Side-chain swaps in a minibinder against an Acuticoccus histidine phosphatase family protein

The binder covered a surface made of an exposed β-strand and the helices and loops beside it, on a histidine phosphatase family protein from Acuticoccus. All structures here were predicted, and every statement about binding rests on calculation rather than experiment.

Target sequence: MRHLIIMRHAKAERGEHKLDFDRTLDQRGWQEADRVGKSLAEAGLAPDTVLCSASRRTRDTLAAVFPHIRGDCLVHLRRSLYEADVVDLRDAVRTVQGQCVLVIGHNPAVHTLAQALAGSHPEAVEMEHGFPTSTAAVFTMGFAIDTVKFERLVCP

Starting binder, 64 residues: SVEELKEEFVRELKEILGQGANIKAKVKGNEDADLEFKVPPSKLGRVLELFEKFFDAVSELAAQ

Structure prediction before any mutation:
């Protein structure tokens, strides 16, 4: 069975003297991403493939999560995900293979994709209020004919 | 040049990950590059630090 995890990057500094692409995580962001990484591991979720935007804050989020991954991981860093809309993000997810795929990206695309995949699931109502930094939506991919099933939100 | 920086980046990646490391780099257009590499958890920090140096160098070149 395959899992898909859609995660928004952790909290970033305001970066008043930096380009947006170069903004780093702040201290809270590092701590929250680490906690989400631990929670994913405790749920038995071990990514073997990562699809990550090339921006600094998404790379930092990956660095905070990665120590909790139990094995080698195939990492895709793509600059095109930095400004991807939901269609671009969905298409990018379709290009990668793995048993457990972790996606780290930006709102609104990650929020919109997670909502679309969750459909009318009762717990998906929480996503109508937003998709905060460090939030990860966990889905199970169908076996023979793909059906995406929303499992849970993992929050810092 | 950007191509020379990319070659140096790949070379340094292999020093971190091993010469037999499976590293793929694809250039899409003038500014997009997809990087694909398998990395053990213990090496990720060094790889990301190297990636940051690469982006800094490319940005400095484009500004000149």
């Amino acid at each position: 069975m395959r899992h898909l995890i859609i995660m928004r990057h952790a909290k970033a500094e305001r970066g008043e003297h930096k380009l947006d692409f170069d903004r780093t995580l702040d201290q809270r962001g590092w701590q929250e991403a680490d906690r989400v990484g631990k929670s994913l591991a405790e749920a038995g979720l071990a990514p073997d493939t990562v699809l990550c935007s090339a921006s600094r804050r998404t790379r930092d989020t990956l660095a905070a999560v990665f120590p909790h991954i139990r094995g080698d991981c195939l990492v895709h860093l793509r600059r095109s995900l930095y400004e991807a809309d939901v269609v671009d993000l969905r298409d990018a997810v379709r290009t990668v293979q793995g048993q457990c795929v972790l996606v780290i990206g930006h709102n609104p695309a990650v929020h919109t994709l997670a909502q679309a995949l969750a459909g009318s699931h009762p717990e998906a109502v929480e996503m109508e209020h937003g998709f905060p930094t460090s939030t990860a939506a966990v889905f199970t991919m169908g076996f023979a004919i793909d059906t995406v099933k929303f499992e849970r939100l993992v929050c810092p | 040049s950007v191509e020379e920086l990319k070659e140096e980046f790949v070379r340094e990646l292999k020093e971190i990950l091993g010469q037999g490391a499976n590293i793929k780099a694809k250039v899409k257009g003038n500014e997009d590059a997809d990087l694909e590499f398998k990395v053990p958890p213990s090496k990720l920090g060094r790889v990301l630090e190297l990636f940051e140096k690469f982006f800094d160098a490319v940005s400095e070149l484009a500004a000149q």

In the starting model, the binder's second strand ran along the target strand, with backbone hydrogen bonds from binder L35, F37 and V39 to target L77, V75 and C73, respectively. The binder's second helix lay across the adjoining surface, from target F66 at one end, past R56 and R59, to F21 at the other. Each variant was made from the best design so far and compared with it. Swaps always refer to binder positions.

1. E36F ranked lower than the starting design. On the binder's pairing strand, E36 had rested against target L74 and H76. An aromatic ring might seem a reasonable partner for those side chains, but the variant could not be placed on the target with confidence, so no new contacts were available to explain the loss. The swap was dropped.

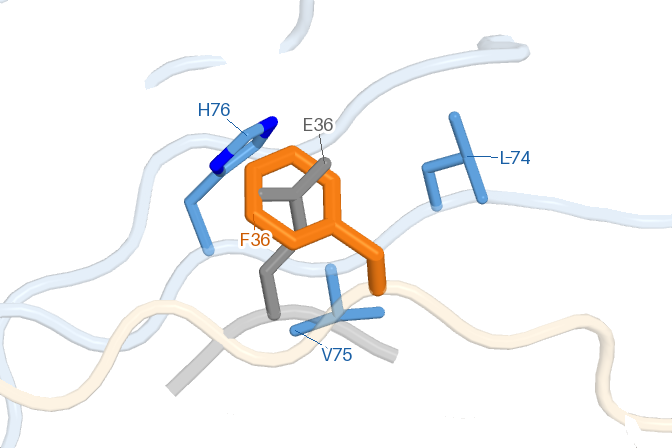
E36F beside target L74, V75 and H76, with the old side chain in gray, the new one in orange and target residues in blue. Each close-up shows one of several predicted models, with close polar atoms joined by dashes; some don't hold up in repeat predictions, and the text doesn't count them.

2. With L48R, the modelled interaction became weaker. L48, in the second helix, had lain against target R59 and A63, whereas the arginine variant had no reliable docked position. A long, positive side chain was probably a poor match for a site formed by a small nonpolar residue and another arginine. Leucine was retained.

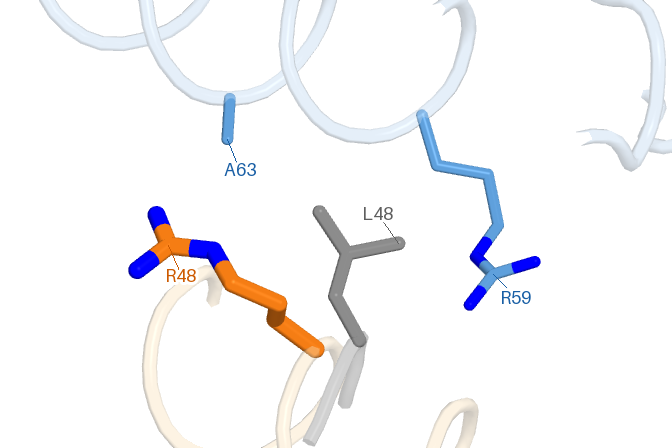
L48R, laid onto the earlier design's pose, with target R59 and A63.

3. L35A/L48V left the ranking about the same. A35 kept the hydrogen bond to target L77, a backbone link that does not require a leucine side chain. V48 still touched target R59 but no longer reached A63, and binder E36 lost its contact with target L74. Smaller nonpolar residues thus appeared tolerable at both positions, though neither was carried forward.

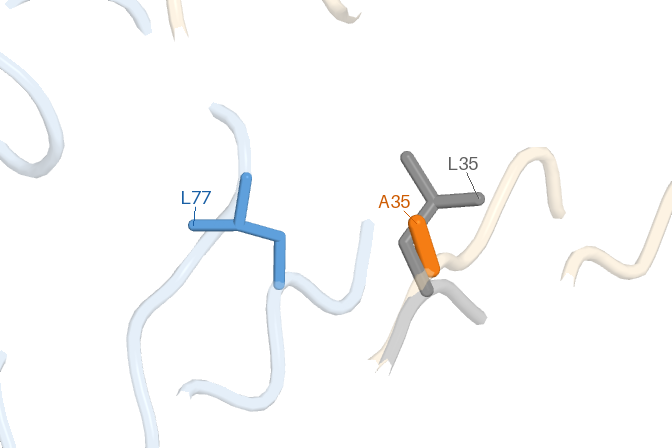
L35A next to target L77.

4. P40A/L44S ranked lower. P40, in the loop before the second helix, had only grazed target F66 and D72, while L44 had nestled against target L62 and F66. The variant's placement was uncertain. Serine may have left that hydrophobic patch poorly covered, or losing proline may have loosened the loop, but the two effects could not be separated. Both swaps were discarded.

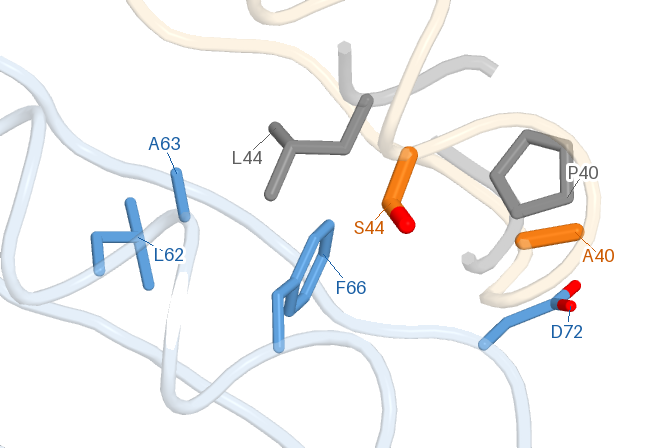
L44S and P40A with target L62, A63, F66 and D72.

5. L44F made little difference to the modelled interaction. Phenylalanine met the same target residues as leucine, L62 and F66, suggesting that this patch had room for a larger hydrophobic group. Elsewhere, binder E52 came close to the similarly charged target D60. The starting design remained the best design so far.

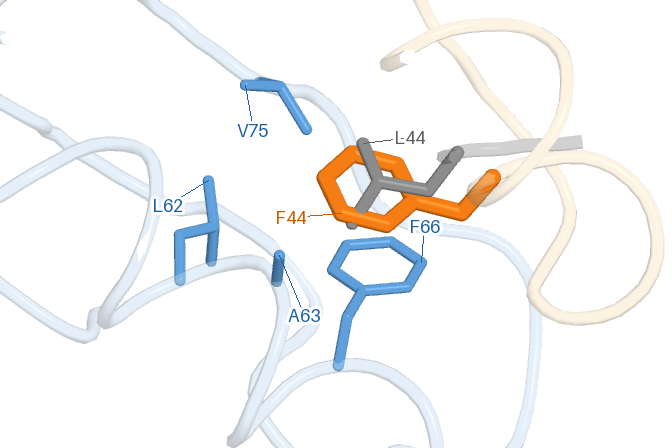
L44F among target L62, A63, F66 and V75.

6. D34N ranked about level with the starting design. Aspartate and asparagine both leaned on target R78 from this strand position, so the negative charge seemed dispensable. A backbone hydrogen bond also formed between binder A33 and target R79, without evident benefit, and the swap was not kept.

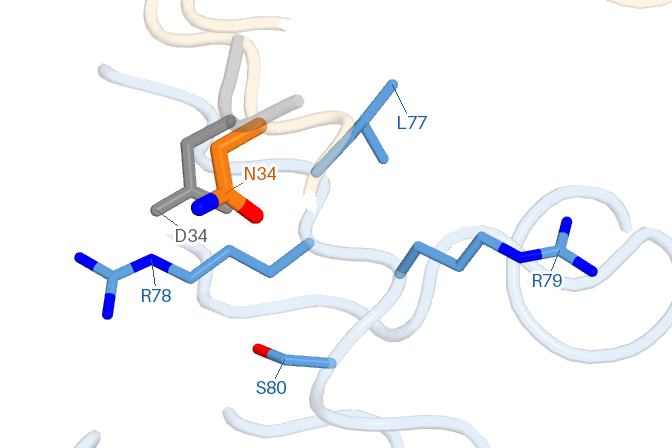
D34N alongside target L77, R78, R79 and S80.

7. After D32E/E52M, the ranking was essentially unchanged. D32 had brushed target R79 and S80, and E32 brushed only R79. In the helix, methionine gave up the salt bridges from E52 to target R56 and R59 but lay against both arginines, while binder N30 gained a backbone hydrogen bond to target R79. These contacts may have offset the lost charge pairing, although neither swap was tested alone. Neither was adopted.

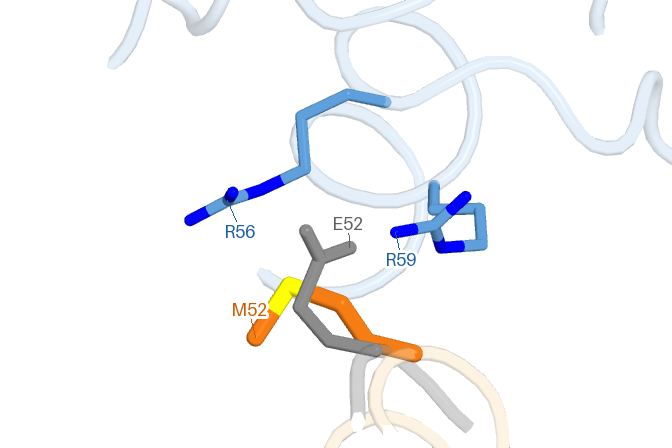
E52M with target R56 and R59.

8. S59R made the modelled interaction far stronger. The serine, late in the second helix, had made no consistent contact with the target, whereas the new binder R59 formed a salt bridge with target D22. Arginine's length and positive charge most likely let it reach an acidic group that serine could not. Binder D32 and L35 also settled against target R79 and L77, respectively, and binder F55 lost contact with target A54. This variant became the best design so far.

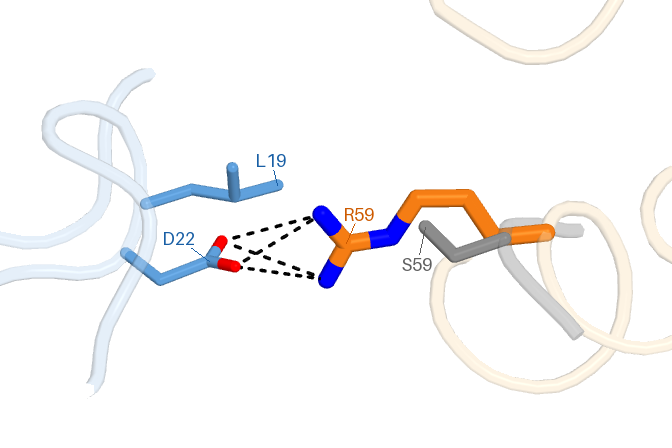
S59R near target L19 and D22.

9. D32I/D34S ranked higher than the S59R design. I32 made only glancing contact with target R79, where D32 had sat more closely. D34 had been hydrogen-bonded to the backbone of target R79, and S34 lay against R78 instead. Nearby, binder E31 came into contact with target R79 and binder A33 paired with its backbone, while binder F51 lost contact with target L77. This end of the strand may have seated more favorably, but the A33 bond had also appeared with D34N without a gain, and neither swap could be credited separately. Both were carried forward with S59R.

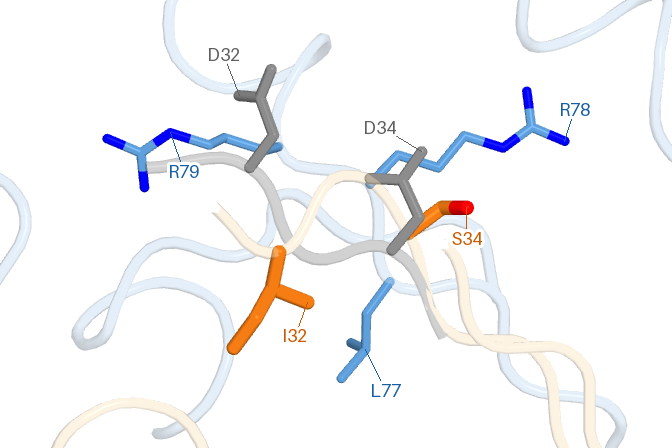
D34S and D32I with target L77, R78 and R79.

10. A33F/K38F weakened the modelled interaction. F33 preserved the backbone hydrogen bond to target R79, and F38 added target C73 to the contacts that lysine had made with D72 and L74. However, binder E31 and S34 lost their contacts with target R79 and R78. A bulky ring at position 33 may have displaced its neighbors, though a cost from K38F could not be excluded. The pair was set aside.

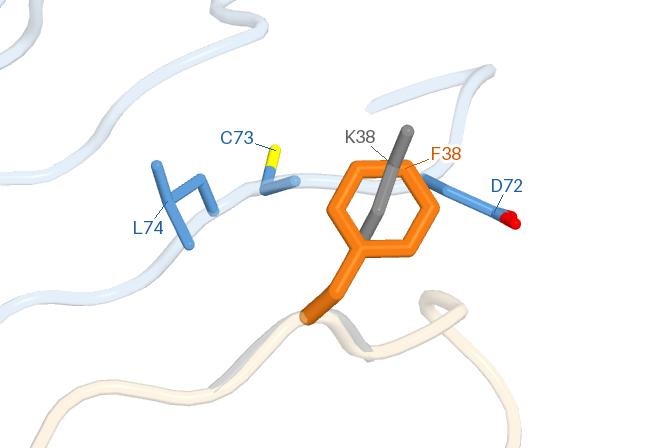
K38F beside target D72, C73 and L74.

11. E4A had no appreciable effect on the ranking. Position 4 lay in the first helix, and neither glutamate nor alanine there engaged the target in any sustained way, consistent with the neutral result. E4 was kept.

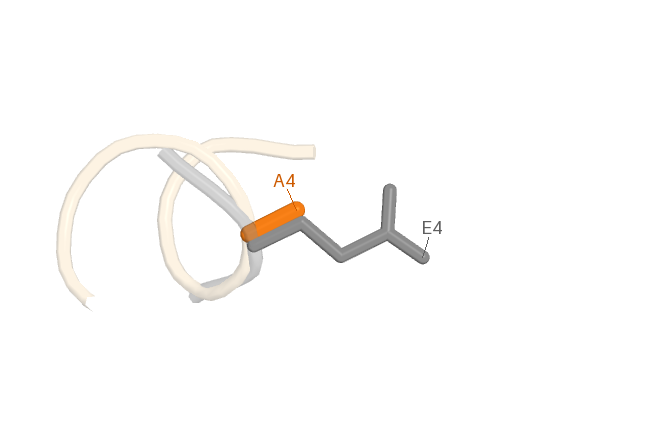
E4A, with no target residue close enough to be drawn.

12. With F55K, the modelled interaction grew stronger. F55, one helical turn from binder R59, had rested on target F21. Lysine maintained that contact and added a salt bridge to target D22, and binder F51 regained its contact with target L77. Lysine plausibly suited the site because its hydrocarbon stem can lie against a ring while its charged tip reaches a neighboring carboxylate. F55K joined the earlier three swaps in the best design so far.

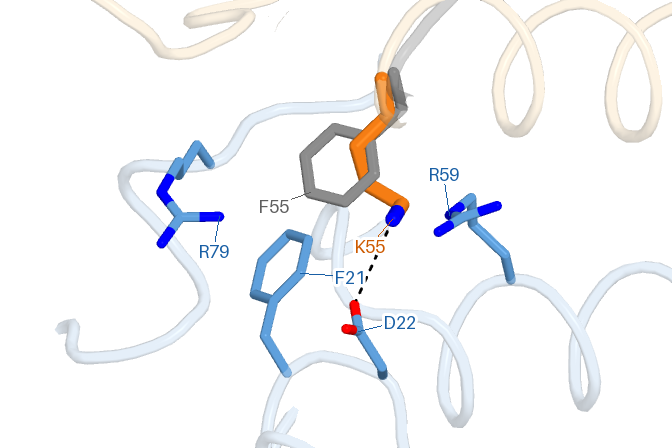
F55K with target F21, D22, R59 and R79.

13. E31Q/K38I ranked about the same as the best design so far. In that design, E31 formed a salt bridge with target R79; glutamine stayed against the arginine and made a hydrogen bond instead. I38 touched target D72 and L74, as lysine had. Neither charge appeared essential, at least when both were removed together, and the swaps were not retained.

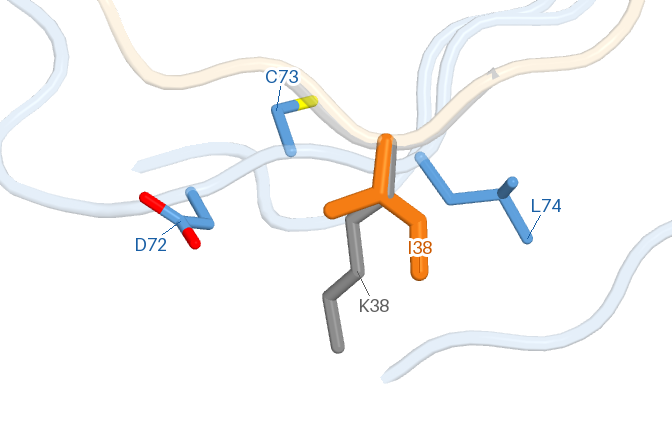
K38I next to target D72, C73 and L74.

14. E36H left the modelled interaction about as strong as before. Histidine lay against target L74 and H76 just as glutamate had. Together with E36F, this suggested that position 36 did not need a negative charge but might prefer a polar side chain, although the two swaps were made in different backgrounds. Glutamate stayed.

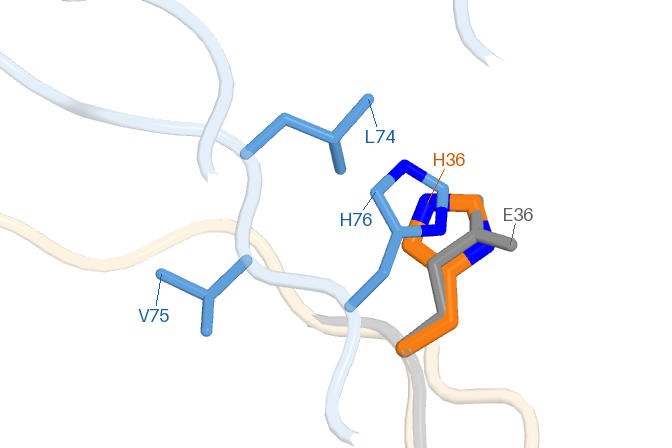
E36H alongside target L74, V75 and H76.

15. V39A produced no clear shift in rank. At this end of the pairing strand, alanine kept the backbone hydrogen bond to target C73 but lost valine's contact with target F66. That side-chain contact therefore seemed to contribute little. The swap was not taken forward.

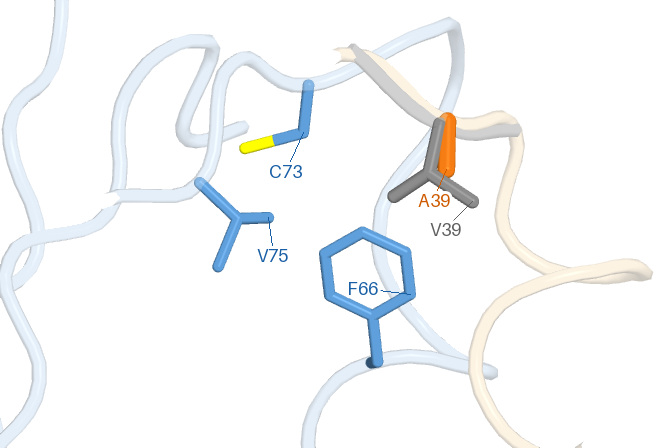
V39A with target F66, C73 and V75.

16. V39F ranked far lower. Phenylalanine retained the backbone bond to target C73 and the contact with F66, and it also pressed against target C73 and V75. The contacts alone did not explain the drop. Since alanine was tolerated, a likely reading is that the ring crowded a space suited to small residues. Valine was retained.

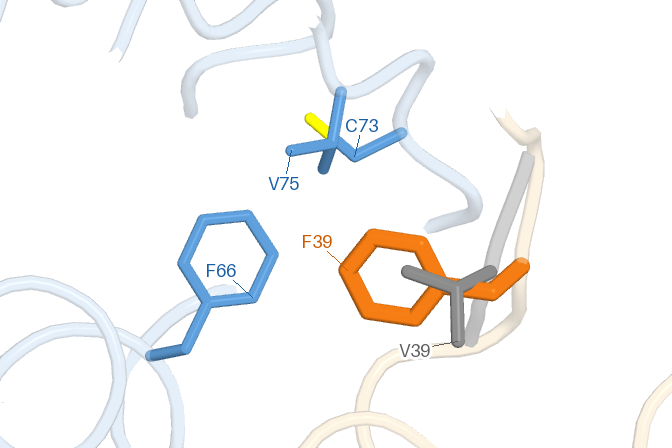
V39F with target F66, C73 and V75.

17. E31I ranked roughly level with the best design so far. Isoleucine remained against target R79 but could not form glutamate's salt bridge, and binder S34 lost contact with target R78. As with the variant containing E31Q, this implied that the charge pair at the edge of the interface added little. The swap was not kept.

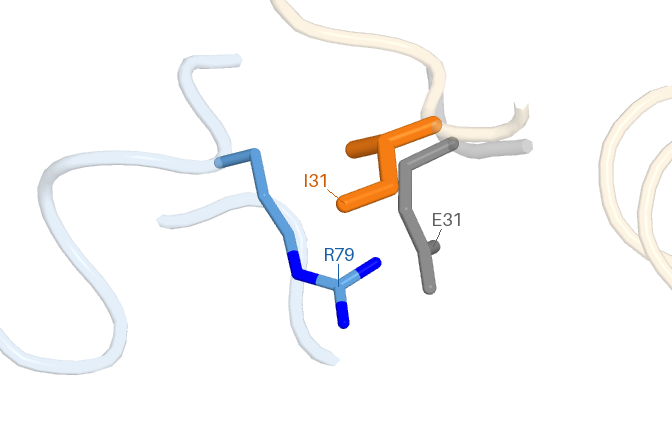
E31I beside target R79.

The best design overall was variant 12, which carried D32I/D34S/F55K/S59R. It ranked far higher than the starting design, and its interface was predicted with confidence.

Final binder sequence: SVEELKEEFVRELKEILGQGANIKAKVKGNEIASLEFKVPPSKLGRVLELFEKFKDAVRELAAQ

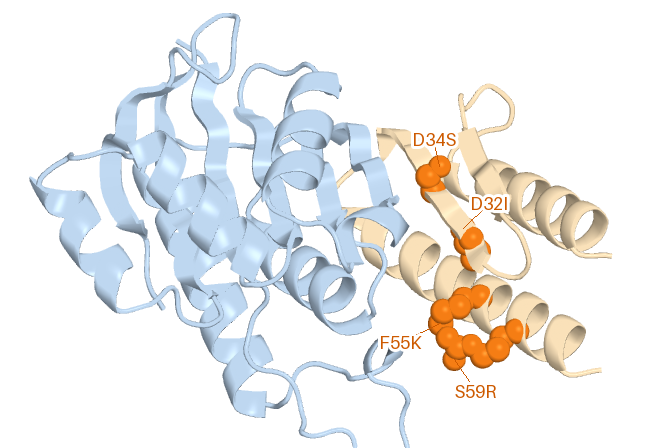
The whole final complex, with the target in pale blue, the binder in pale orange and the side chains of D32I/D34S/F55K/S59R as orange spheres.

Against this target, the predictions favored a binder strand paired with the target's exposed strand, through backbone hydrogen bonds from binder positions 33, 35, 37 and 39 to target R79, L77, V75 and C73. Beside it, nonpolar binder residues F37, P41, L44, L48 and F51 covered target V75, L77, F66, L62 and R59, although positions 37, 41 and 51 were never varied. Position 44 accepted leucine or phenylalanine, position 48 leucine or valine, position 39 valine or alanine, and position 36 glutamate or histidine. Isoleucine at 32 with serine at 34 was preferred to the two aspartates.

The clearest predicted gains came from long, positive side chains at binder positions 55 and 59, both reaching target D22, with lysine at 55 also covering target F21. By contrast, the salt bridges from binder E31 and E52 appeared replaceable by neutral residues that stayed against the target arginines. The predictions disfavored phenylalanine at 39 most strongly, and also phenylalanine at 36, arginine at 48, and the pairs P40A/L44S and A33F/K38F. On the whole, they favored modest side chains at the ends of the paired strand, a nonpolar center, and positive charge facing target D22.